Scientist: How does a nanobody grip a surface where greasy side chains lie among acidic ones, when burying a carboxylate without a partner is costly? That is the problem on this helix-turn-helix domain from Myroides odoratus.

The target sequence is MGYHTPTGKYVCIFLTLLKICNYKIIEIMSLKEEIAQKLKARRIELGLTMEELAILVWGDPAKRAQISNYENGKRAFSLDTLELFLEALQMNLILQNK

The starting nanobody is QVQLQESGGGLVQAGGSLRLSCAASGQTSNIEAIGWFRQAPGKEREFVALINFDDGTTYYADSVQGRFTISRDNAETTVYLQMNSLKPEDTAVYYCAALVRRSKYSPKRRFYWGQGTQVTVSS

Modelled complex:
Amino acid sequence: MGYHTPTGKYVCIFLTLLKICNYKIIEIMSLKEEIAQKLKARRIELGLTMEELAILVWGDPAKRAQISNYENGKRAFSLDTLELFLEALQMNLILQNK
Amino acid sequence: QVQLQESGGGLVQAGGSLRLSCAASGQTSNIEAIGWFRQAPGKEREFVALINFDDGTTYYADSVQGRFTISRDNAETTVYLQMNSLKPEDTAVYYCAALVRRSKYSPKRRFYWGQGTQVTVSS
Repeated sequence: MGYHTPTGKYVCIFLTLLKICNYKIIEIMSLKEEIAQKLKARRIELGLTMEELAILVWGDPAKRAQISNYENGKRAFSLDTLELFLEALQMNLILQNK
Repeated sequence: QVQLQESGGGLVQAGGSLRLSCAASGQTSNIEAIGWFRQAPGKEREFVALINFDDGTTYYADSVQGRFTISRDNAETTVYLQMNSLKPEDTAVYYCAALVRRSKYSPKRRFYWGQGTQVTVSS
């Protein structure tokens, strides 16, 4: 139950909590989305087209649509597929303890 | 280490034909595929055609399907691109590229690129 005042403190408390939640939601990306964004940026940095990357990853230019799905976050990477992307994009994956 | 030498480019009238050649030398036993790409001025490089060396599978961009044919001379590591019914839109520098793997089980692939050959199709 909140409390109510003529200034609407209950509404302000609710709006404050909603603002905090919106801020966290807006700034949080899933790991899948973060990886997809970094891999896309690297492909563009290297000057590779999506067809060229599909060829490097799978040897198959017809899989251009799959590159798009991974880069847009529509499809999650298996570890095997991620390894192929990392090799094609000349990237390393580093896991560090906290 | 793979070196590629393109040849066969030139000037041709619309509706004509040209045949490009890509001769590979060096460590050619590791080549998985050879393909052709093209780049017109001010445009992004575009996939044209690819032939897989293991099973002979060929791939074509939609824009060239039915007009271009990629083939391989198995006695030598030379790949051809037969270009028929040429259009002014086909004008570009054509590059051959070799897709190389250390072994068929390696996840690591690299492109090796030729220097390119100019194809100009006049209307």

Colleague: Every structure and binding effect here is computed, not measured. Numbering is sequential along each chain, not by an antibody scheme. The binder's framework residues Phe37 and Phe47 rest on the target's helical Ile55, and its Arg45 pairs with the target's Glu52.

Scientist: The first mutant combines the binder mutations Tyr59Gly, Leu99His and Phe111Ile. What do the original residues touch?

Colleague: Tyr59, in CDR2, lies on the target's Pro61. In CDR3, Leu99 meets the target's Ile55, and Phe111 covers Glu52, Ile55 and Leu56. The result is a large predicted loss, with no reliable binding pose. Stripping several nonpolar contacts at once may be the cause.

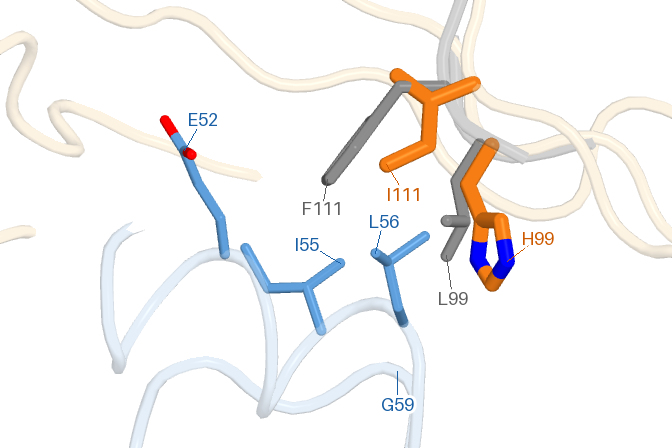
Phe111Ile and Leu99His overlaid on the earlier pose by target Glu52, Ile55 and Leu56, with old side chains gray, new ones orange and target residues blue. Only one of the repeated predictions is pictured each time, with dashes for its possible hydrogen bonds; the discussion ignores those that don't recur across predictions.

Scientist: What about Pro107Arg, in CDR3?

Colleague: The proline only grazes the target's Leu84 and Glu87. This mutation is predicted to strengthen binding, so it enters the working design. Arg107 lies against Leu84, while the binder's Arg102 gains a salt bridge to Glu87 and its Lys108 reaches Glu83. Replacing rigid proline may let the loop settle against this acidic helix.

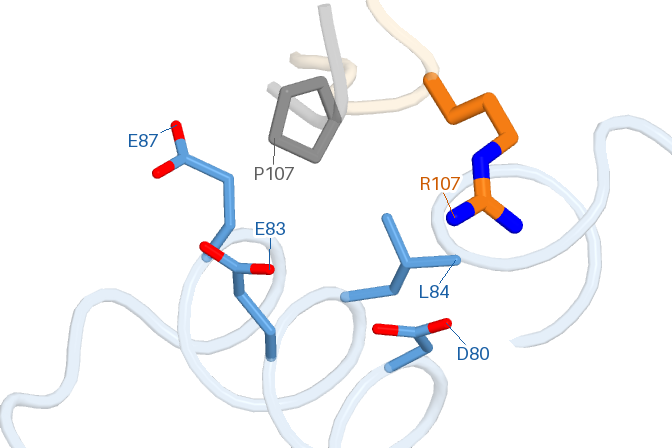
Pro107Arg near target Glu83, Leu84 and Glu87.

Scientist: And Leu50Tyr, in CDR2?

Colleague: Leu50 brushes the target's Ile55, Gly59 and Pro61. Predicted binding is reduced. The tyrosine hydrogen-bonds to the Gly59 backbone and rests on Pro61, but the binder's Phe47 leaves Ile55. In these surroundings, the ring may displace useful packing.

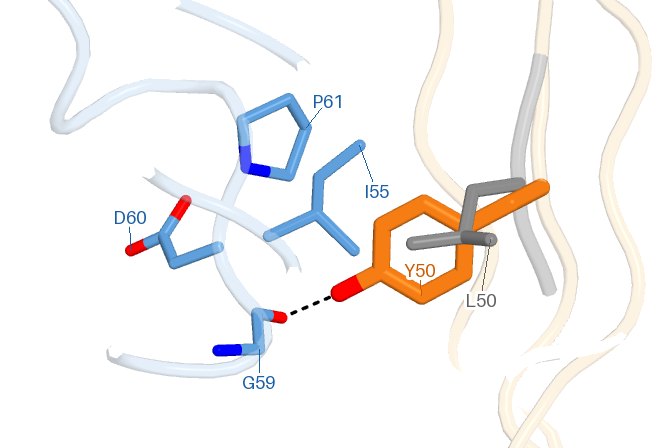
Leu50Tyr beside target Ile55, Gly59 and Pro61.

Scientist: Suppose Tyr59Asp comes with Lys108Phe?

Colleague: Tyr59 sits on the target's Pro61, and Lys108 lies along Glu83 and Glu87, forming a salt bridge with the former. The mutant is far less likely to bind, by the model. Without a dependable pose, the contacts cannot say which mutation is responsible.

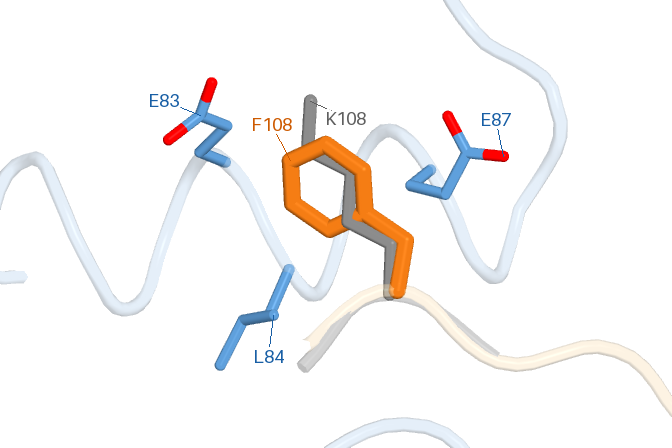
Lys108Phe with target Glu83, Leu84 and Glu87.

Scientist: How do Leu99Trp and Arg109Val fare together?

Colleague: Leu99 contacts the target's Ile55 and Leu56. Arg109, also in CDR3, rests on Leu56 and Trp58 and hydrogen-bonds to the Val57 backbone. The pair scores far below the working design and has no trustworthy pose. Tryptophan may crowd the patch, and a valine side chain cannot hydrogen-bond.

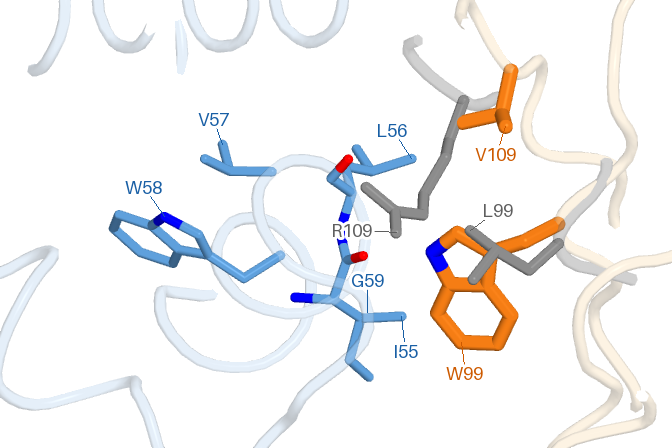
Arg109Val and Leu99Trp overlaid on the earlier pose, along target Ile55 to Gly59.

Scientist: Take Arg102Pro, Arg107Pro and Phe111Leu.

Colleague: Arg102 pairs with the target's Glu87, Arg107 touches Leu84, and Phe111 spans Glu52, Ile55 and Leu56. Predicted binding falls steeply. Pro102 makes no lasting contact, Pro107 skims Glu87, and Leu111 keeps only Leu56. The binder's Lys108 also lets go of both glutamates, suggesting that the loop's fit suffers broadly.

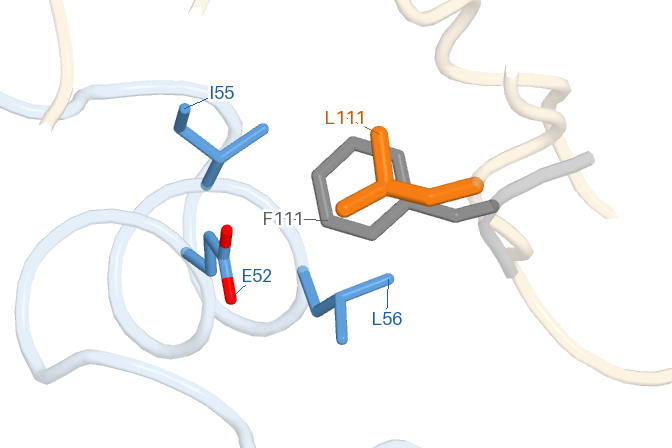
Phe111Leu by target Glu52, Ile55 and Leu56.

Scientist: What happens with Leu50Arg and Arg102His?

Colleague: Leu50 lightly touches the target's Ile55, Gly59 and Pro61, and Arg102 has its Glu87 salt bridge. These mutations are predicted to weaken binding. Arg50 hydrogen-bonds to the Gly59 backbone, but His102 finds no stable partner, and the binder's Phe47, Tyr59 and Leu99 each lose packing. One hydrogen bond probably cannot repay that.

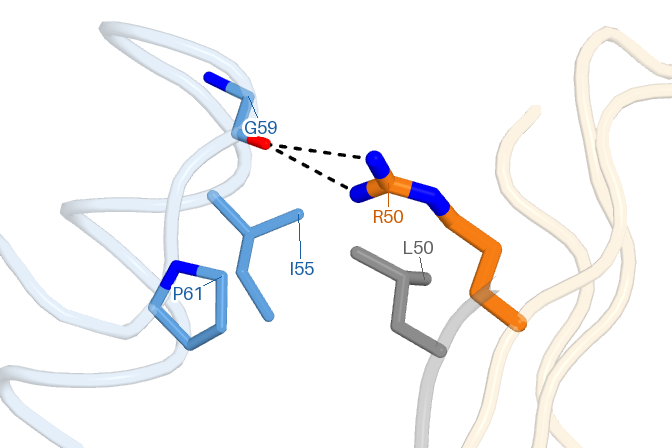
Leu50Arg near target Ile55, Gly59 and Pro61.

Scientist: And Phe111Ile by itself?

Colleague: The ring covers the target's Glu52, Ile55 and Leu56. Replacing it brings a large predicted loss. Ile111 reaches only Leu56, so in this setting the smaller, branched side chain apparently leaves the patch underfilled.

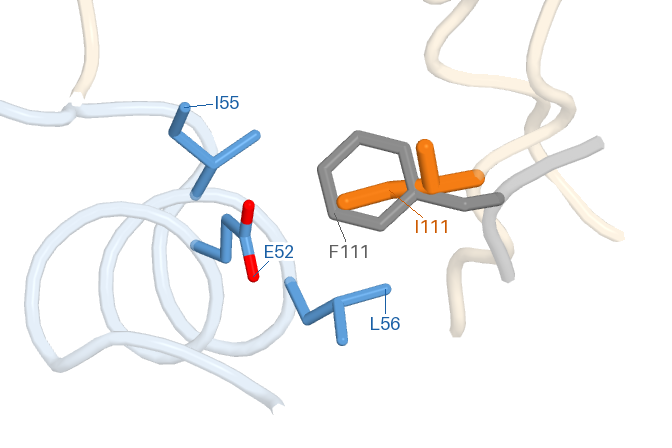
Phe111Ile facing target Glu52, Ile55 and Leu56.

Scientist: What if Phe111Ile comes with Leu99Ser and Lys108Phe?

Colleague: Besides those ring contacts, Leu99 touches the target's Ile55 and Leu56, and Lys108 meets Glu83 and Glu87. This is a predicted gain, and all three carry forward. Ser99 barely reaches Ile55, but Ile111 now spans Glu52, Ile55 and Leu56. Phe108 lies across Glu83, Leu84 and Glu87, and Arg107 takes over the Glu83 salt bridge. Perhaps the small serine lets isoleucine settle in, though no mutation can be credited alone.

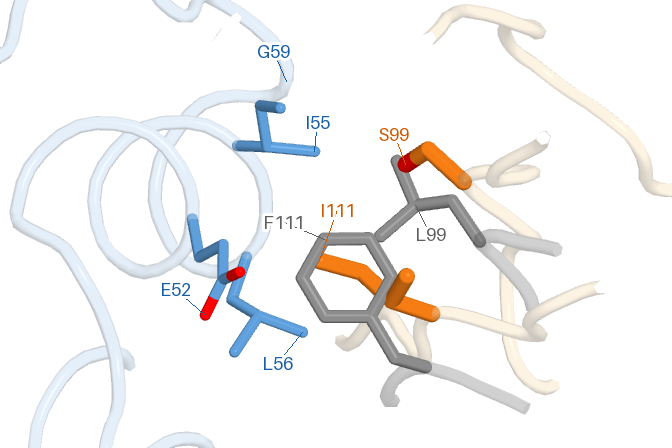
Phe111Ile and Leu99Ser by target Glu52, Ile55 and Leu56.

Scientist: Then what does the reversal, Ile111Phe, do?

Colleague: Ile111 contacts the target's Glu52, Ile55 and Leu56. Predicted binding is essentially unchanged, and isoleucine stays. The ring keeps those contacts and adds Leu48, while some packing elsewhere slips. Either residue seems adequate with these neighbours.

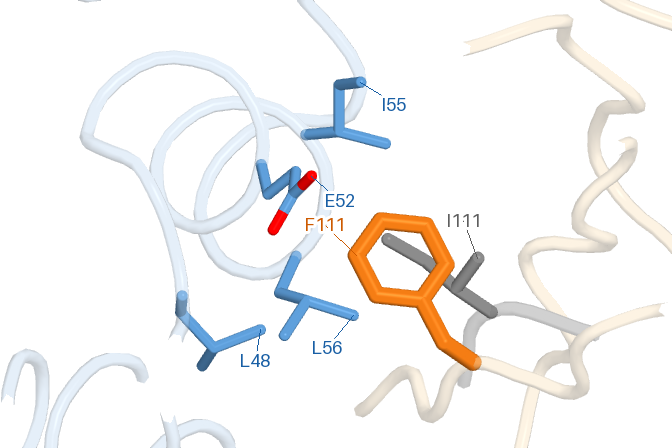
Ile111Phe with target Leu48, Glu52, Ile55 and Leu56.

Scientist: How about Tyr59Leu?

Colleague: The binder's Tyr59 now lies along the target's Asp60, Pro61 and Ala62. The mutant scores far below the working design, with no credible pose. Leucine has neither a flat ring nor a polar group, so greasiness alone seems insufficient on this loop.

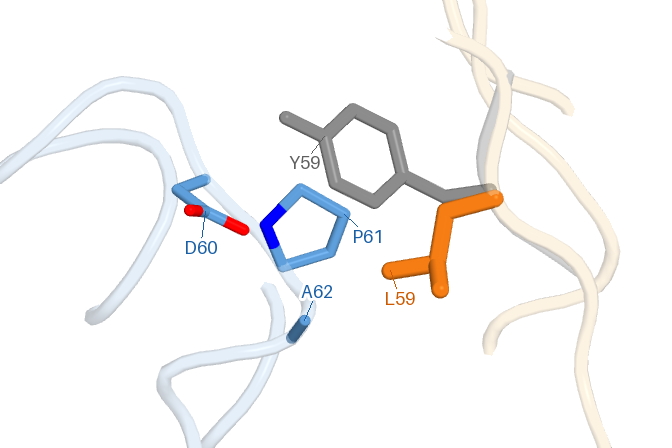
Tyr59Leu overlaid on the earlier pose at target Asp60, Pro61 and Ala62.

Scientist: And Ala33Gly paired with Leu50Tyr?

Colleague: Ala33, in CDR1, has no persistent target contact, while Leu50 now rests on the target's Ile55 and Pro61. Predicted binding is improved, and the working design takes both. Tyr50 keeps the same partners and Gly33 makes no steady contact, so the contacts don't explain it. Glycine might make room for the ring, but other positions have also changed since the earlier Leu50Tyr mutant.

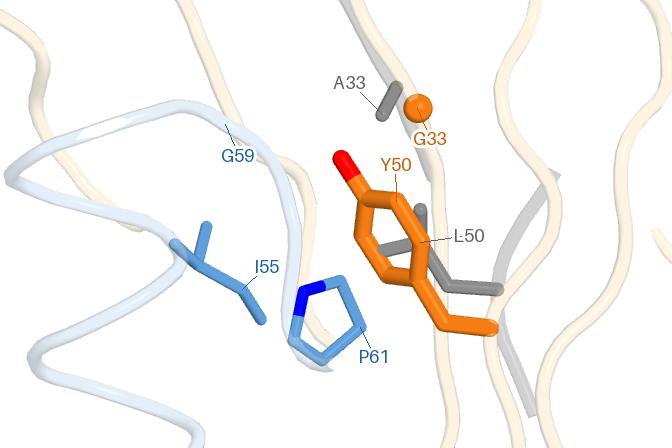
Leu50Tyr and Ala33Gly near target Ile55, Gly59 and Pro61.

Scientist: What does Phe108His do?

Colleague: Phe108 stretches over the target's Glu83, Leu84 and Glu87. With histidine, the nanobody is less likely to bind, by the model. His108 touches only Glu87, and the binder's Arg107 loses a hydrogen bond to the Asp80 backbone. A smaller, more polar ring probably covers Leu84 poorly.

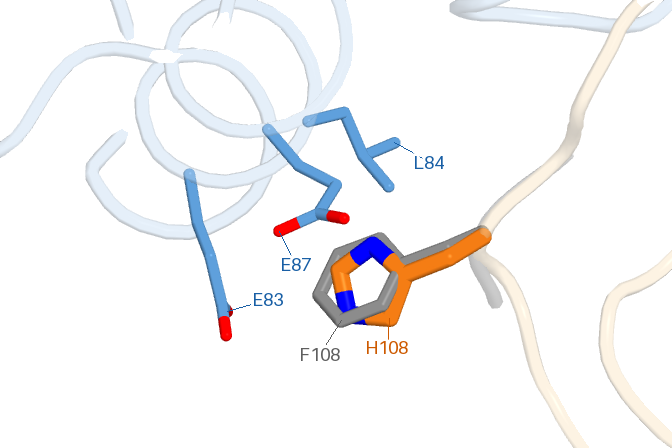
Phe108His against target Glu83, Leu84 and Glu87.

Scientist: Consider Tyr50Arg with Phe108Leu.

Colleague: Tyr50 sits on the target's Ile55 and Pro61, and Phe108 on Glu83, Leu84 and Glu87. The predicted loss is large. Arg50 keeps both partners, but Leu108 retains only Glu87, and Arg107 again releases Asp80. Lost coverage could matter, as could a charge beside Ile55.

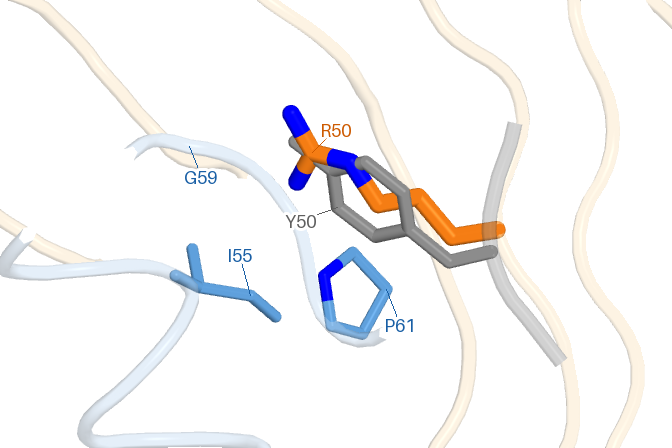
Tyr50Arg by target Ile55, Gly59 and Pro61.

Scientist: What about Tyr50Gly, Arg107Ser and Phe108Tyr?

Colleague: Both rings sit as just described, while Arg107 engages the target's Asp80 backbone, Glu83 and Leu84. Together these are predicted to weaken binding sharply, and no convincing pose emerges. Removing a ring and a salt bridge could suffice, so Tyr108 cannot be judged separately.

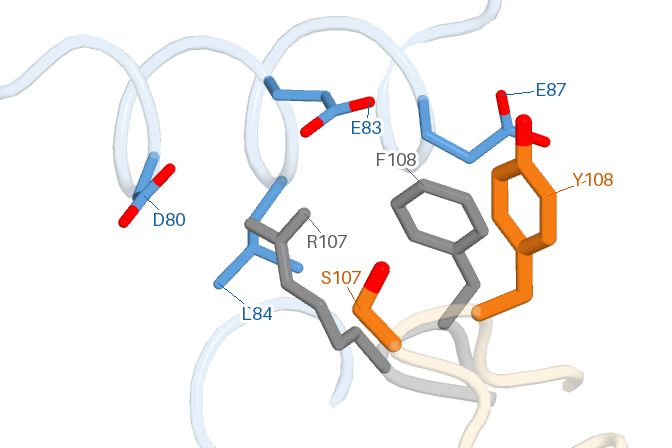
Phe108Tyr and Arg107Ser overlaid on the earlier pose at target Asp80, Glu83, Leu84 and Glu87.

Scientist: And Tyr50Phe, Tyr59Asp and Arg110Lys?

Colleague: Tyr50 contacts the target's Ile55 and Pro61, Tyr59 contacts Pro61 and Ala62, and Arg110, in CDR3, grazes Leu56. The mutant scores above the working design and replaces it. Phe50 and Lys110 keep their predecessors' contacts. Asp59 rests on Ala62, hydrogen-bonds to its backbone and forms a salt bridge with the target's Arg64. That charge pairing is a plausible reason, although it is not isolated here.

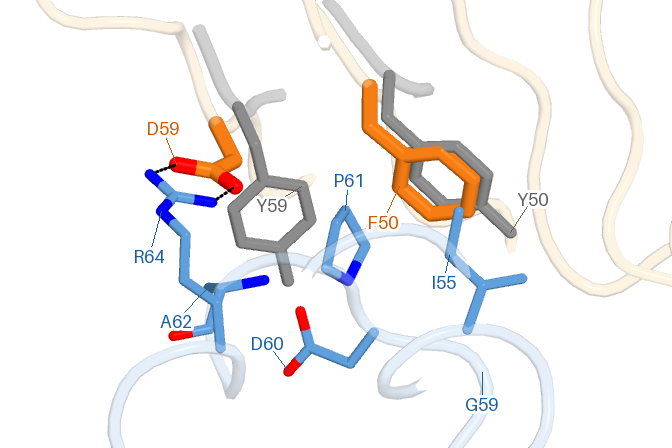
Tyr59Asp and Tyr50Phe with target Ile55, Pro61, Ala62 and Arg64.

Scientist: How do Asp59Ser, Ser99His and Arg102Tyr compare?

Colleague: Asp59 holds the target's Ala62 and Arg64, Ser99 skims Ile55 and Gly59, and Arg102 pairs with Glu87. Predicted binding is greatly reduced. Ser59 hardly reaches Ala62, and Tyr102 offers Glu87 only a hydrogen bond. His99 presses on Ile55 and Gly59, while the binder's Phe50 leaves Ile55. Lost charge pairs and crowding may both contribute.

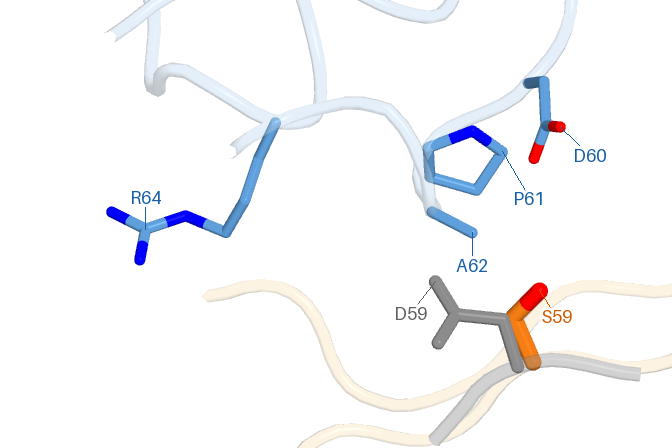
Asp59Ser near target Pro61, Ala62 and Arg64.

Scientist: What of Arg107Lys?

Colleague: Arg107 hydrogen-bonds to the target's Asp80 backbone, pairs with Glu83 and lies on Leu84. The prediction is about level, so arginine remains. Lysine drops the hydrogen bond but keeps the rest, suggesting that a long, positive side chain is what counts.

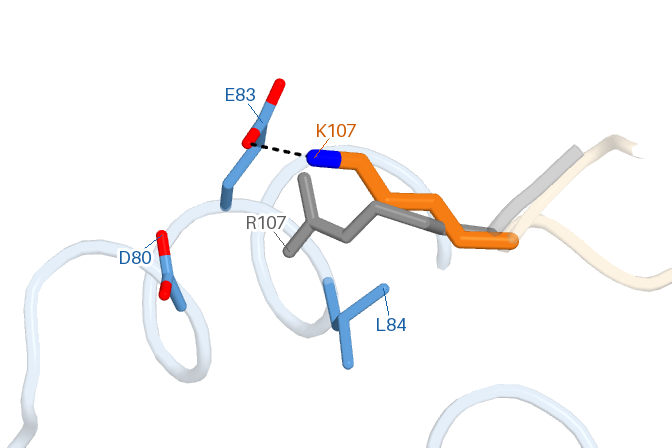
Arg107Lys with target Asp80, Glu83 and Leu84.

Scientist: And Asp59Asn with Ser99Ala and Ile111Thr?

Colleague: Asp59 engages the target's Ala62 and Arg64, Ser99 brushes Ile55 and Gly59, and Ile111 covers Glu52, Ile55 and Leu56. This mutant scores below the working design. Asn59 keeps only its packing on Ala62, Thr111 just skims Ile55 and Leu56, and Ala99 behaves like serine. The missing charge and thinner nonpolar cover are both likely costs.

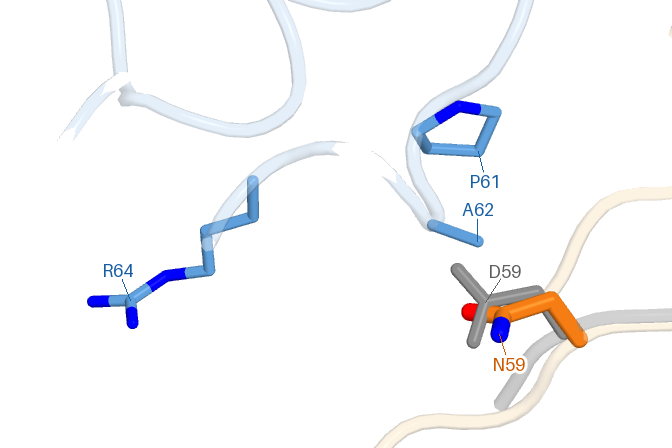
Asp59Asn by target Pro61, Ala62 and Arg64.

Scientist: Which design is best overall?

Colleague: The one carrying Ala33Gly, Leu50Phe, Tyr59Asp, Leu99Ser, Pro107Arg, Lys108Phe, Arg110Lys and Phe111Ile. It scores far above the start, with a confidently predicted interface.

Its sequence is QVQLQESGGGLVQAGGSLRLSCAASGQTSNIEGIGWFRQAPGKEREFVAFINFDDGTTDYADSVQGRFTISRDNAETTVYLQMNSLKPEDTAVYYCAASVRRSKYSRFRKIYWGQGTQVTVSS

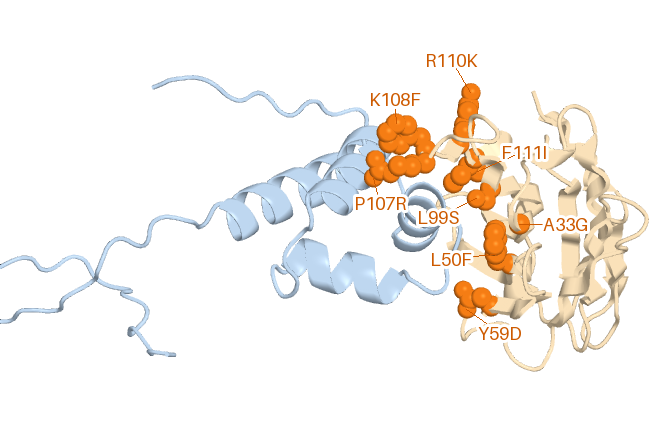
The final complex, with the target pale blue, the binder pale orange and side chains that differ from the start as orange spheres.

Scientist: So what does this target want from a binder?

Colleague: The predictions favor nonpolar cover over the target's Ile55, Leu56 and Pro61. The binder supplies it through Phe37, Phe47, Phe50 and isoleucine or phenylalanine at 111, with isoleucine suiting the design that has a small residue at 99. Arg109 adds packing on Leu56 and a hydrogen bond to the Val57 backbone.

Around that core, they favor complementary charges: the binder's Arg45 for Glu52, Arg102 for Glu87, arginine or lysine at 107 for Glu83, and Asp59 for Arg64. Phenylalanine at 108 covers the target's Leu84 and the flanking glutamates.

They disfavor leucine at 59 and histidine at 108. Less certainly, since these come in combinations, avoid bulky rings at 99, arginine at 50, threonine at 111 and removing salt bridges without replacement. Judge side chains together, because a mutation that brings a predicted loss alone can belong to a predicted gain among different neighbours.